Biochemist: The target is a CheW-like domain-containing protein from Halioglobus sp.: MTDETKLWCALIPCSRTETWAVPQNCLAEIVTLHTDALQPPAQIIWRERTVPVLDLGGEEGPEWQQPHRDAGLVAVFLGLRGDDCEYWAVAIRGDGLKVAPLVPAEVEDAPGQARDYATAAFTFHGQLCQVPDLDSFQKKIAVSSMVA

The starting antibody Fv, numbered sequentially along each chain (H: heavy, L: light), is: VH: DVQLQESGPSLVKPSQTLSLTCSVTGDSITRGFWSWIRKFPGNRLEYMGYVDSDGDTYYNPSLKSRISITRDTSKNQYYLDLNSVTTEDTATYYCANLSKNYWGQGTLVTVSA VL: DIVLTQSPATLSVTPGNSVSLSCRASQSVRGYLHWYQQKSHESPRLLIKFANQLISGIPSRFSGSGSGTDFTLSINSVETEDFGMYFCQQTLDLPFTFGGGTKLEIK

Backbone model:
């Protein structure tokens, strides 16, 4: 009897009000940036690549820096097929990323609370989650980062 | 070495279509974002639009009804068409790929009767 | 459209002195702000990308700072080849926009 593969979901707090829910296999790496900067950079060097960083937070969002004051986190996403932005990242704010198996009995659909960029919204363990349209975000970031 | 070269008429009459070609050597236009940017007398720069690796376009809303950007990947060229020009379209026109920091030398197009 | 306002419009400086050029955005562009130099009859030359990242081949006397709405390009010990026009550009939102420019000229 072979072991079954579970579907794992990453919950990424991106701002005070927006937590992303994405399949774990969309992520290449969670990167710790050692910095005294309070806000995430517009881009990072990751594995000798320049990777653009999306920040959904703002002055009113949770702080980007970790509680240890010397680091902030970004989640690096795998790029979608055939474009000029092979990888892109999002700033992780608040208490950091959580990884959980999706359990249908603990998921409640919340379509009326989906943001314009999301294909769906749901609650899981009391947390409202947005399922982002990753194709749309990758295009927007590629456009914004189209400077050398 | 990569080179972008604008070509086309230097004088266009009002109400006509301004048509420019960007010839690209040393890299392929099948990847990236290929832009048109113009500089008016008085040093004001305007981003006009792009064509991307999928052949999709973006046009500045200030030009949307008049602008067309197309490409011919077999010739490694992309094009600007600007319809119904007026004297206010007099500018130096640049083709550019901003992500690779490629710029053409620019070509002055004067719109005059 | 996001408006970028550059000041001063003209800056006269004696070579060897240092200068700062200002770019202010009408709304936050976060770090998506870039600086170009353009001399007469030349294409724009990218100096600084993403507010503070110096482009390879650009002299280290150029530096950039700022985030959000207020940005500064600094030139330490201006040299004669530095005279010309300087433009800021934002790429946070389409259409991309440029500032009106600062002319750096010899005093």

Structural biologist: All structures and binding changes here are computed predictions, unconfirmed by measurement.

Biochemist: The first mutant has glutamate in place of H:Asp54, which has no steady contact, and lysine in place of H:Ser99, which makes backbone hydrogen bonds with the target's Met146 and Ala148. Would you expect this to destabilise the complex?

Structural biologist: No, it is likely stabilised, making this the current lead. H:Glu54 forms a salt bridge with target Arg81, while H:Lys99 keeps the Ala148 bond and trades Met146 for the target's Ser145 backbone. Either swap could be responsible.

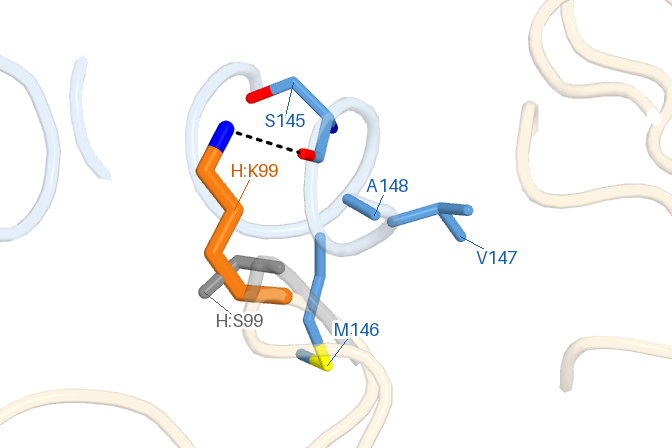
Lysine in place of H:Ser99, with the old side chain gray, the new one orange and target Ser145 to Ala148 blue. In every panel, a dashed line is a polar contact in that particular model; the discussion ignores those that don't recur across predictions.

Biochemist: Next come phenylalanine in place of L:Tyr32, leucine in place of L:Ile55 and asparagine in place of L:Phe96. On the target, the tyrosine touches Ala42 and Ser144 and bonds to Val53's backbone, the isoleucine grazes Ala148, and L:Phe96 covers Val143 and Met146. True or false: predicted binding weakens.

Structural biologist: False, it is predicted to strengthen, and all three swaps are kept. L:Phe32 loses the hydrogen bond but adds target Ile141, L:Leu55 still grazes Ala148, and L:Asn96 only brushes Met146. L:Lys49 and L:Phe50 now meet target Val147, so better nonpolar packing may outweigh the losses.

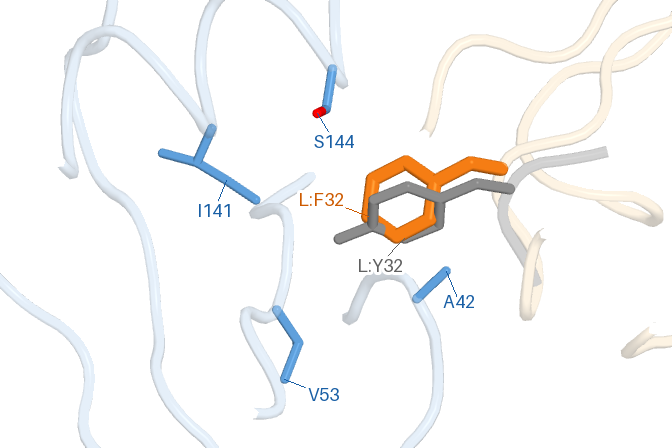
Phenylalanine in place of L:Tyr32, with target Ala42, Val53, Ile141 and Ser144.

Biochemist: In CDR-L2, L:Gln53 hydrogen-bonds to target Thr50. Is glutamate in its place likely to harm binding?

Structural biologist: No, it is likely beneficial, and it joins the current lead. L:Glu53 bonds to both Gln43 and Thr50 on the target's strands and rests against Thr50. A carboxylate accepts hydrogen bonds through both oxygens, which probably suits these neighbouring donors.

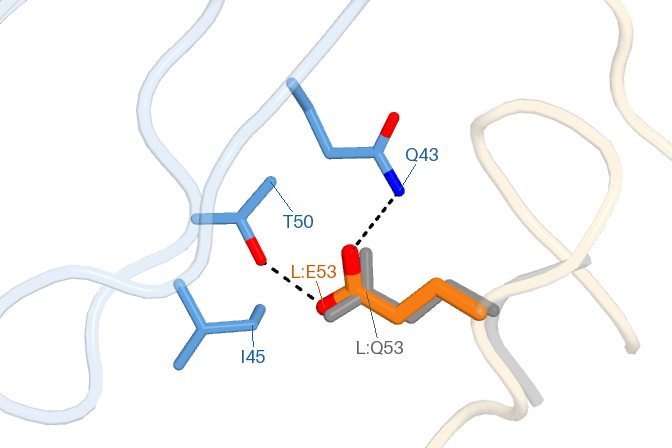
Glutamate in place of L:Gln53, with target Gln43, Ile45 and Thr50.

Biochemist: Take phenylalanine in place of H:Tyr50, valine in place of L:Phe32 and methionine in place of L:Phe50. H:Tyr50 contacts target Val143 and Met146, while both light-chain rings meet target Ala42, with L:Phe50 also spanning Gln43, Thr50, Ser145 and Val147. Does this help or hurt?

Structural biologist: It hurts predicted binding badly, so the current lead stays. H:Phe50 keeps only Val143, L:Val32 scarcely reaches Ala42, and L:Met50 keeps only Gln43. L:Glu53 also loses its Thr50 bond. The light-chain rings probably supply breadth that their replacements lack, though the heavy-chain swap may contribute.

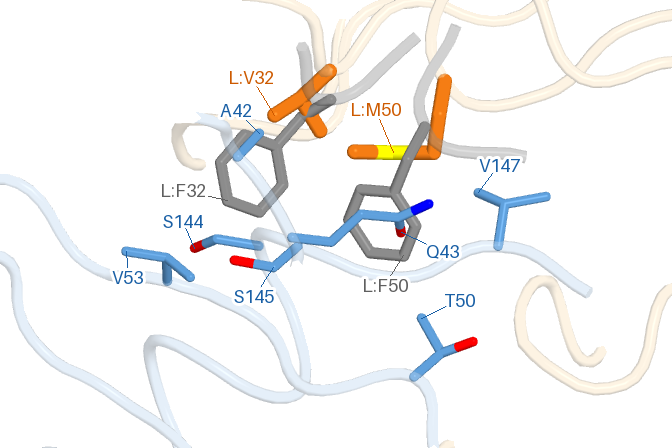
Methionine in place of L:Phe50 and valine in place of L:Phe32, with target residues including Ala42, Gln43 and Thr50.

Biochemist: Consider serine in place of L:Asn52, glutamine in place of L:Thr91 and threonine in place of L:Leu92. The asparagine hydrogen-bonds to target Gln43, and the two CDR-L3 residues to target Ser144. Would you expect a less stable complex?

Structural biologist: Yes, likely far less stable, and the mutant is dropped. Its placement on the target is too uncertain to read new contacts. Glutamine may be too long for the threonine's spot against Ser144, but that is conjecture.

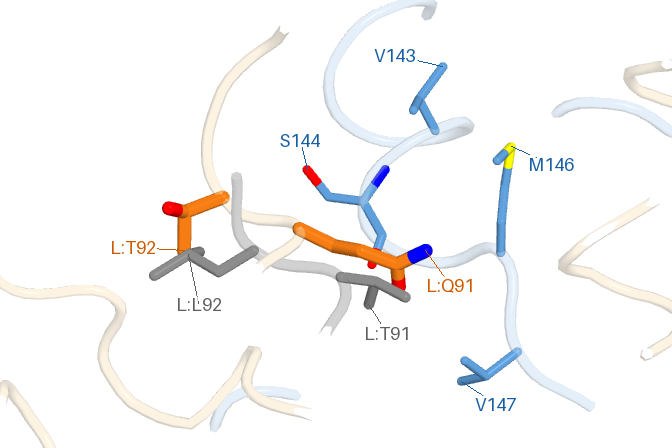
Glutamine in place of L:Thr91 and threonine in place of L:Leu92, with target Val143, Ser144, Met146 and Val147.

Biochemist: Another mutant puts arginine in place of L:Gly31, which skims target Ala42, and valine in place of L:Thr91, beside target Ser144. True or false: it is a weaker binder in the predictions.

Structural biologist: True, it is predicted to be much weaker, and neither swap is kept. No reliable arrangement emerges. Valine matches threonine's shape but lacks the hydroxyl to bond with Ser144's backbone, while arginine could crowd the space around the former glycine.

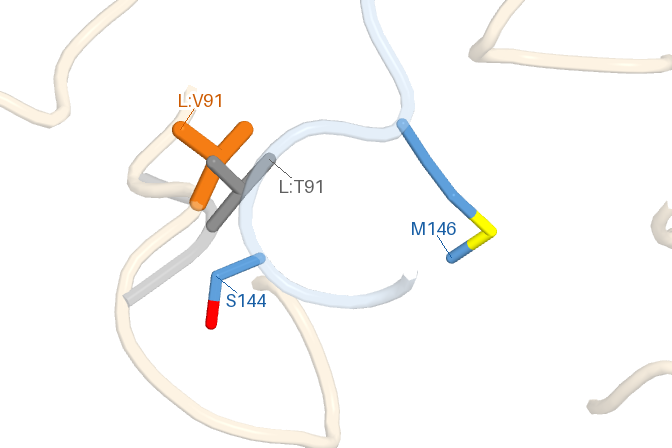
Valine in place of L:Thr91, laid onto the earlier design's pose, with target Ser144 and Met146.

Biochemist: H:Lys100, in CDR-H3, forms a salt bridge with target Asp83. Is arginine in its place likely to be harmful?

Structural biologist: No, likely neutral, so lysine stays. Arginine pairs with target Asp84 instead, while H:Gly32 and H:Phe33 lose their contacts with that residue. Either positive side chain seems to suit this acidic loop.

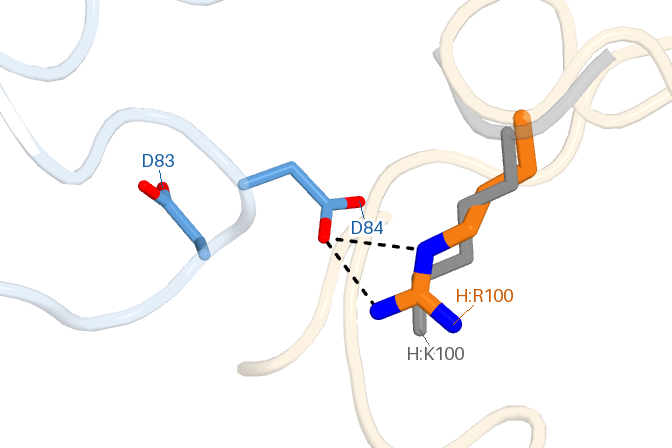
Arginine in place of H:Lys100, with target Asp83 and Asp84.

Biochemist: What about asparagine in place of L:Phe50, phenylalanine in place of L:Thr91 and methionine in place of L:Leu94? The originals lie against the target's Gln43 patch, Ser144 and Val143, respectively. Does that help or hurt?

Structural biologist: It hurts greatly in the prediction, leaving the current lead unchanged. The binder's position is unreliable, so I can only suspect that it misses the broad ring in CDR-L2, or cannot fit a new one beside Ser144.

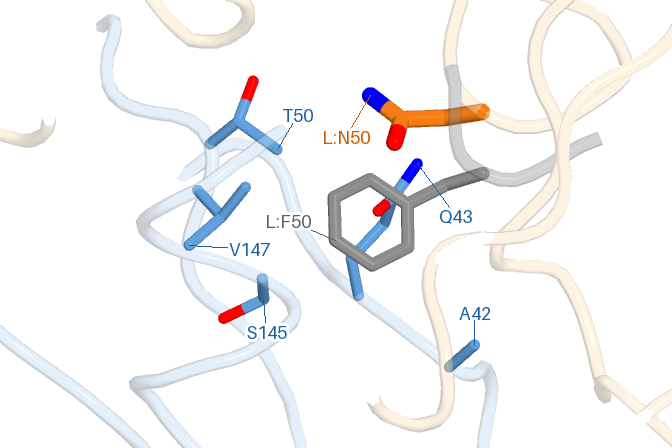
Asparagine in place of L:Phe50, with target Ala42, Gln43, Thr50, Ser145 and Val147.

Biochemist: Now valine in place of H:Ile29, which has no lasting target contact, accompanies arginine in place of H:Lys100, the partner of target Asp83. Would you expect these to destabilise the complex?

Structural biologist: No, stability likely stays about the same, and neither is adopted. H:Val29 also lacks a steady partner, and arginine here pairs with Asp83. L:Thr91 gains a backbone bond to target Ser144 without evident benefit. Both swaps conserve the chemistry, which may explain the tolerance.

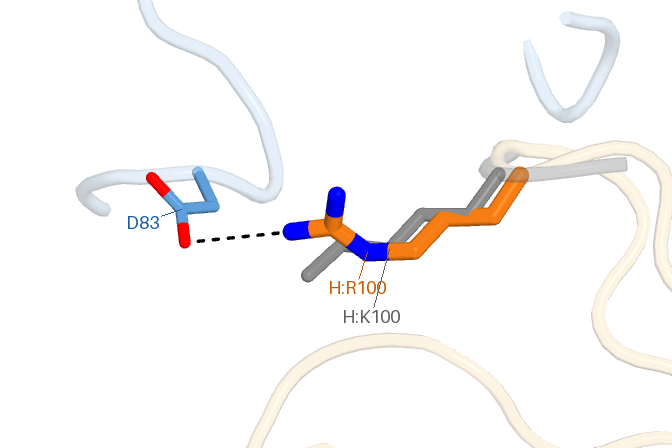
Arginine in place of H:Lys100, with target Asp83.

Biochemist: Suppose we have proline in place of H:Asp52, which pairs with target Lys139, and leucine in place of L:Phe32, which sits against target Ala42, Ile141 and Ser144. True or false: modelled binding weakens.

Structural biologist: True, modelled binding falls sharply, so both are discarded. The new contacts cannot be trusted. Proline removes the charge facing Lys139 and may distort CDR-H2, while leucine may cover less surface than the ring.

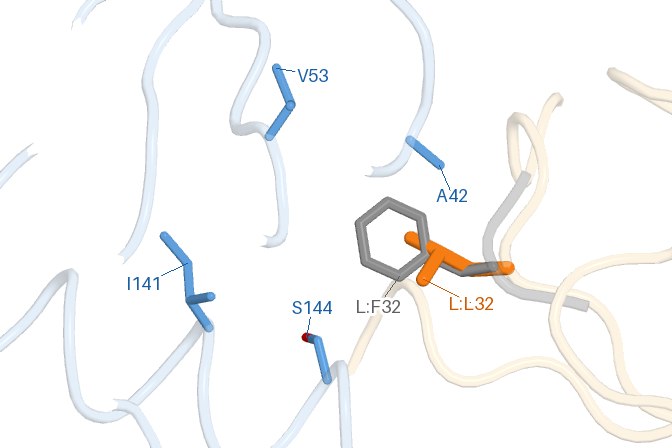
Leucine in place of L:Phe32, with target Ala42, Val53, Ile141 and Ser144.

Biochemist: Then there is serine in place of H:Arg31, which just brushes target Asp84, with aspartate in place of H:Ser53, which has no consistent contact. Is this likely to harm binding?

Structural biologist: No, it is likely neutral, and the current lead stands. H:Ser31 still brushes Asp84. H:Asp53 forms a salt bridge with target Arg81 but lies near the negative Asp84, so attraction and repulsion may cancel.

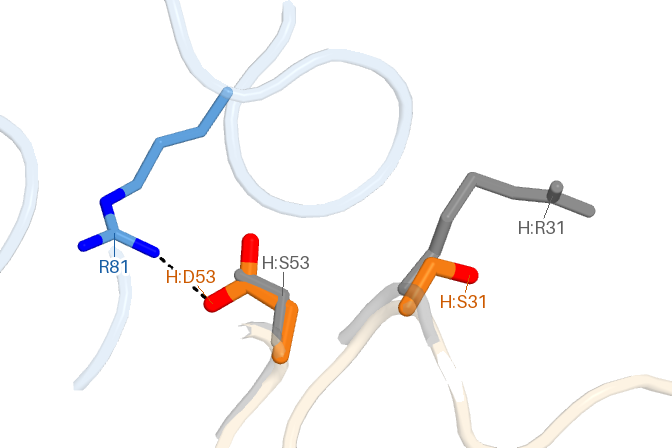
Aspartate in place of H:Ser53 and serine in place of H:Arg31, with target Arg81.

Biochemist: This mutant has histidine in place of H:Leu98, proline in place of L:Phe32 and lysine in place of L:Glu53. On the target, the leucine touches Met146 and bonds to Ala148's backbone, the ring covers Ala42, Ile141 and Ser144, and the glutamate bonds to Gln43 and Thr50. Help or hurt?

Structural biologist: It is predicted to hurt severely, and nothing carries forward. Without a dependable structure, any swap could be responsible: histidine brings polarity to Met146, proline removes the aromatic surface, and lysine's side chain cannot accept hydrogen bonds as glutamate does.

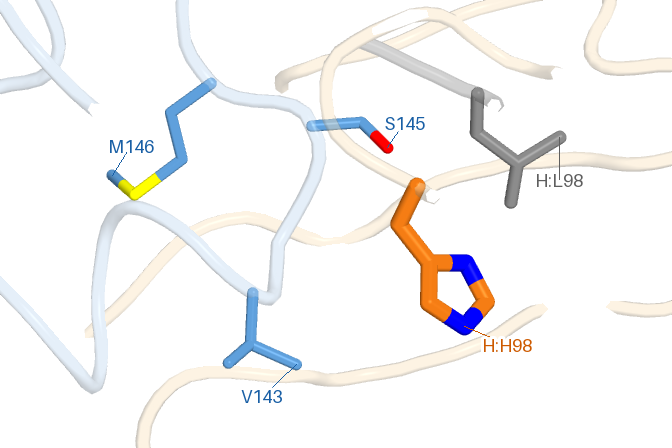
Histidine in place of H:Leu98, with target Val143, Ser145 and Met146.

Biochemist: Take tyrosine in place of H:Asp52, arginine in place of H:Glu54 and serine in place of L:Asn96. In the current lead, the aspartate pairs with target Lys139, while the others only graze target Arg81 and Met146, respectively. Would you expect destabilisation?

Structural biologist: Yes, the complex is likely much less stable, so these are set aside. H:Tyr52 bonds to target Asp83 and lies against Asp84 and Lys139, but the salt bridge is gone. H:Arg54 and L:Ser96 make only glancing contact. H:Arg31 and H:Tyr47 gain contacts, while H:Phe33, H:Tyr50 and H:Asn101 lose some. Removing negative charge near Lys139 and Arg81 plausibly outweighs the gains.

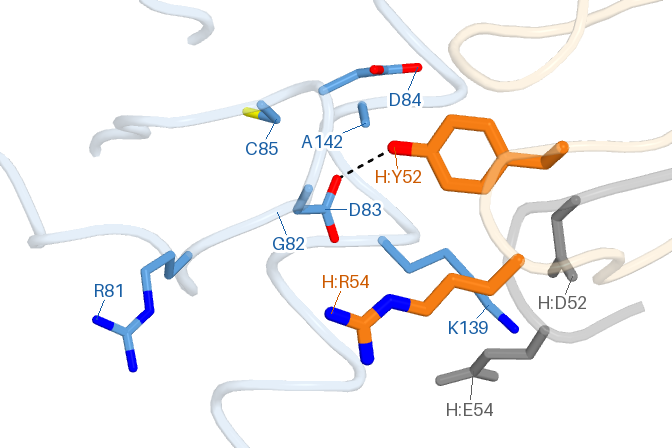
Tyrosine in place of H:Asp52 and arginine in place of H:Glu54, with target residues including Arg81, Asp83, Asp84 and Lys139.

Biochemist: Consider valine in place of H:Ile29 with aspartate in place of H:Ser53, where neither original steadily touches the target. True or false: expected binding weakens.

Structural biologist: False, expected binding barely shifts, and the current lead remains. H:Val29 finds no steady partner, and H:Asp53 again pairs with target Arg81 close to Asp84, suggesting the same electrostatic trade-off.

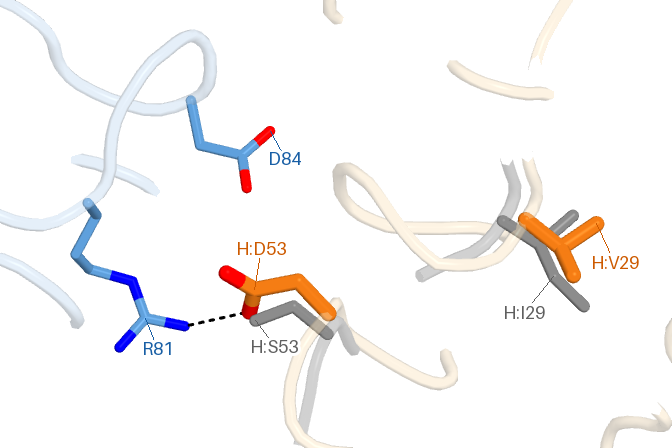
Aspartate in place of H:Ser53 and valine in place of H:Ile29, with target Arg81 and Asp84.

Biochemist: Which design comes out best overall?

Structural biologist: The third mutant, carrying H:Glu54, H:Lys99, L:Phe32, L:Glu53, L:Leu55 and L:Asn96. Its interface is confidently modelled, and it is predicted to bind far better than the start: VH: DVQLQESGPSLVKPSQTLSLTCSVTGDSITRGFWSWIRKFPGNRLEYMGYVDSEGDTYYNPSLKSRISITRDTSKNQYYLDLNSVTTEDTATYYCANLKKNYWGQGTLVTVSA VL: DIVLTQSPATLSVTPGNSVSLSCRASQSVRGFLHWYQQKSHESPRLLIKFANELLSGIPSRFSGSGSGTDFTLSINSVETEDFGMYFCQQTLDLPNTFGGGTKLEIK

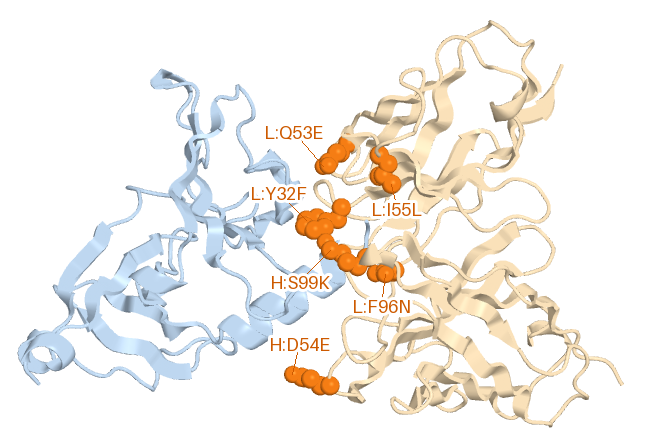
The whole final complex, with the target pale blue, the binder pale orange and side chains that differ from the start as orange spheres.

Biochemist: So what does this target want from a binder?

Structural biologist: The predictions favour nonpolar cover for the target's helix and tail from Ile141 to Ala148, supplied by rings at H:Phe33, H:Tyr50, L:Phe32 and L:Phe50, along with H:Leu98, L:Leu46 and L:Leu94. Around that, they favour an acceptor at L:Glu53 for target Gln43 and Thr50, and a small hydroxyl side chain at L:Thr91 for target Ser144. Charges are best matched, with H:Asp52 and H:Asp56 facing target Lys139, and H:Lys100 or arginine facing target Asp83 and Asp84.

An extra acid in place of H:Ser53 brings no predicted gain. The predictions disfavour mutants that remove the rings at L:Phe32 or L:Phe50, or replace L:Thr91 or H:Asp52. Those swaps always come with others, so their individual costs are inferred, and only L:Glu53 shows a predicted benefit on its own.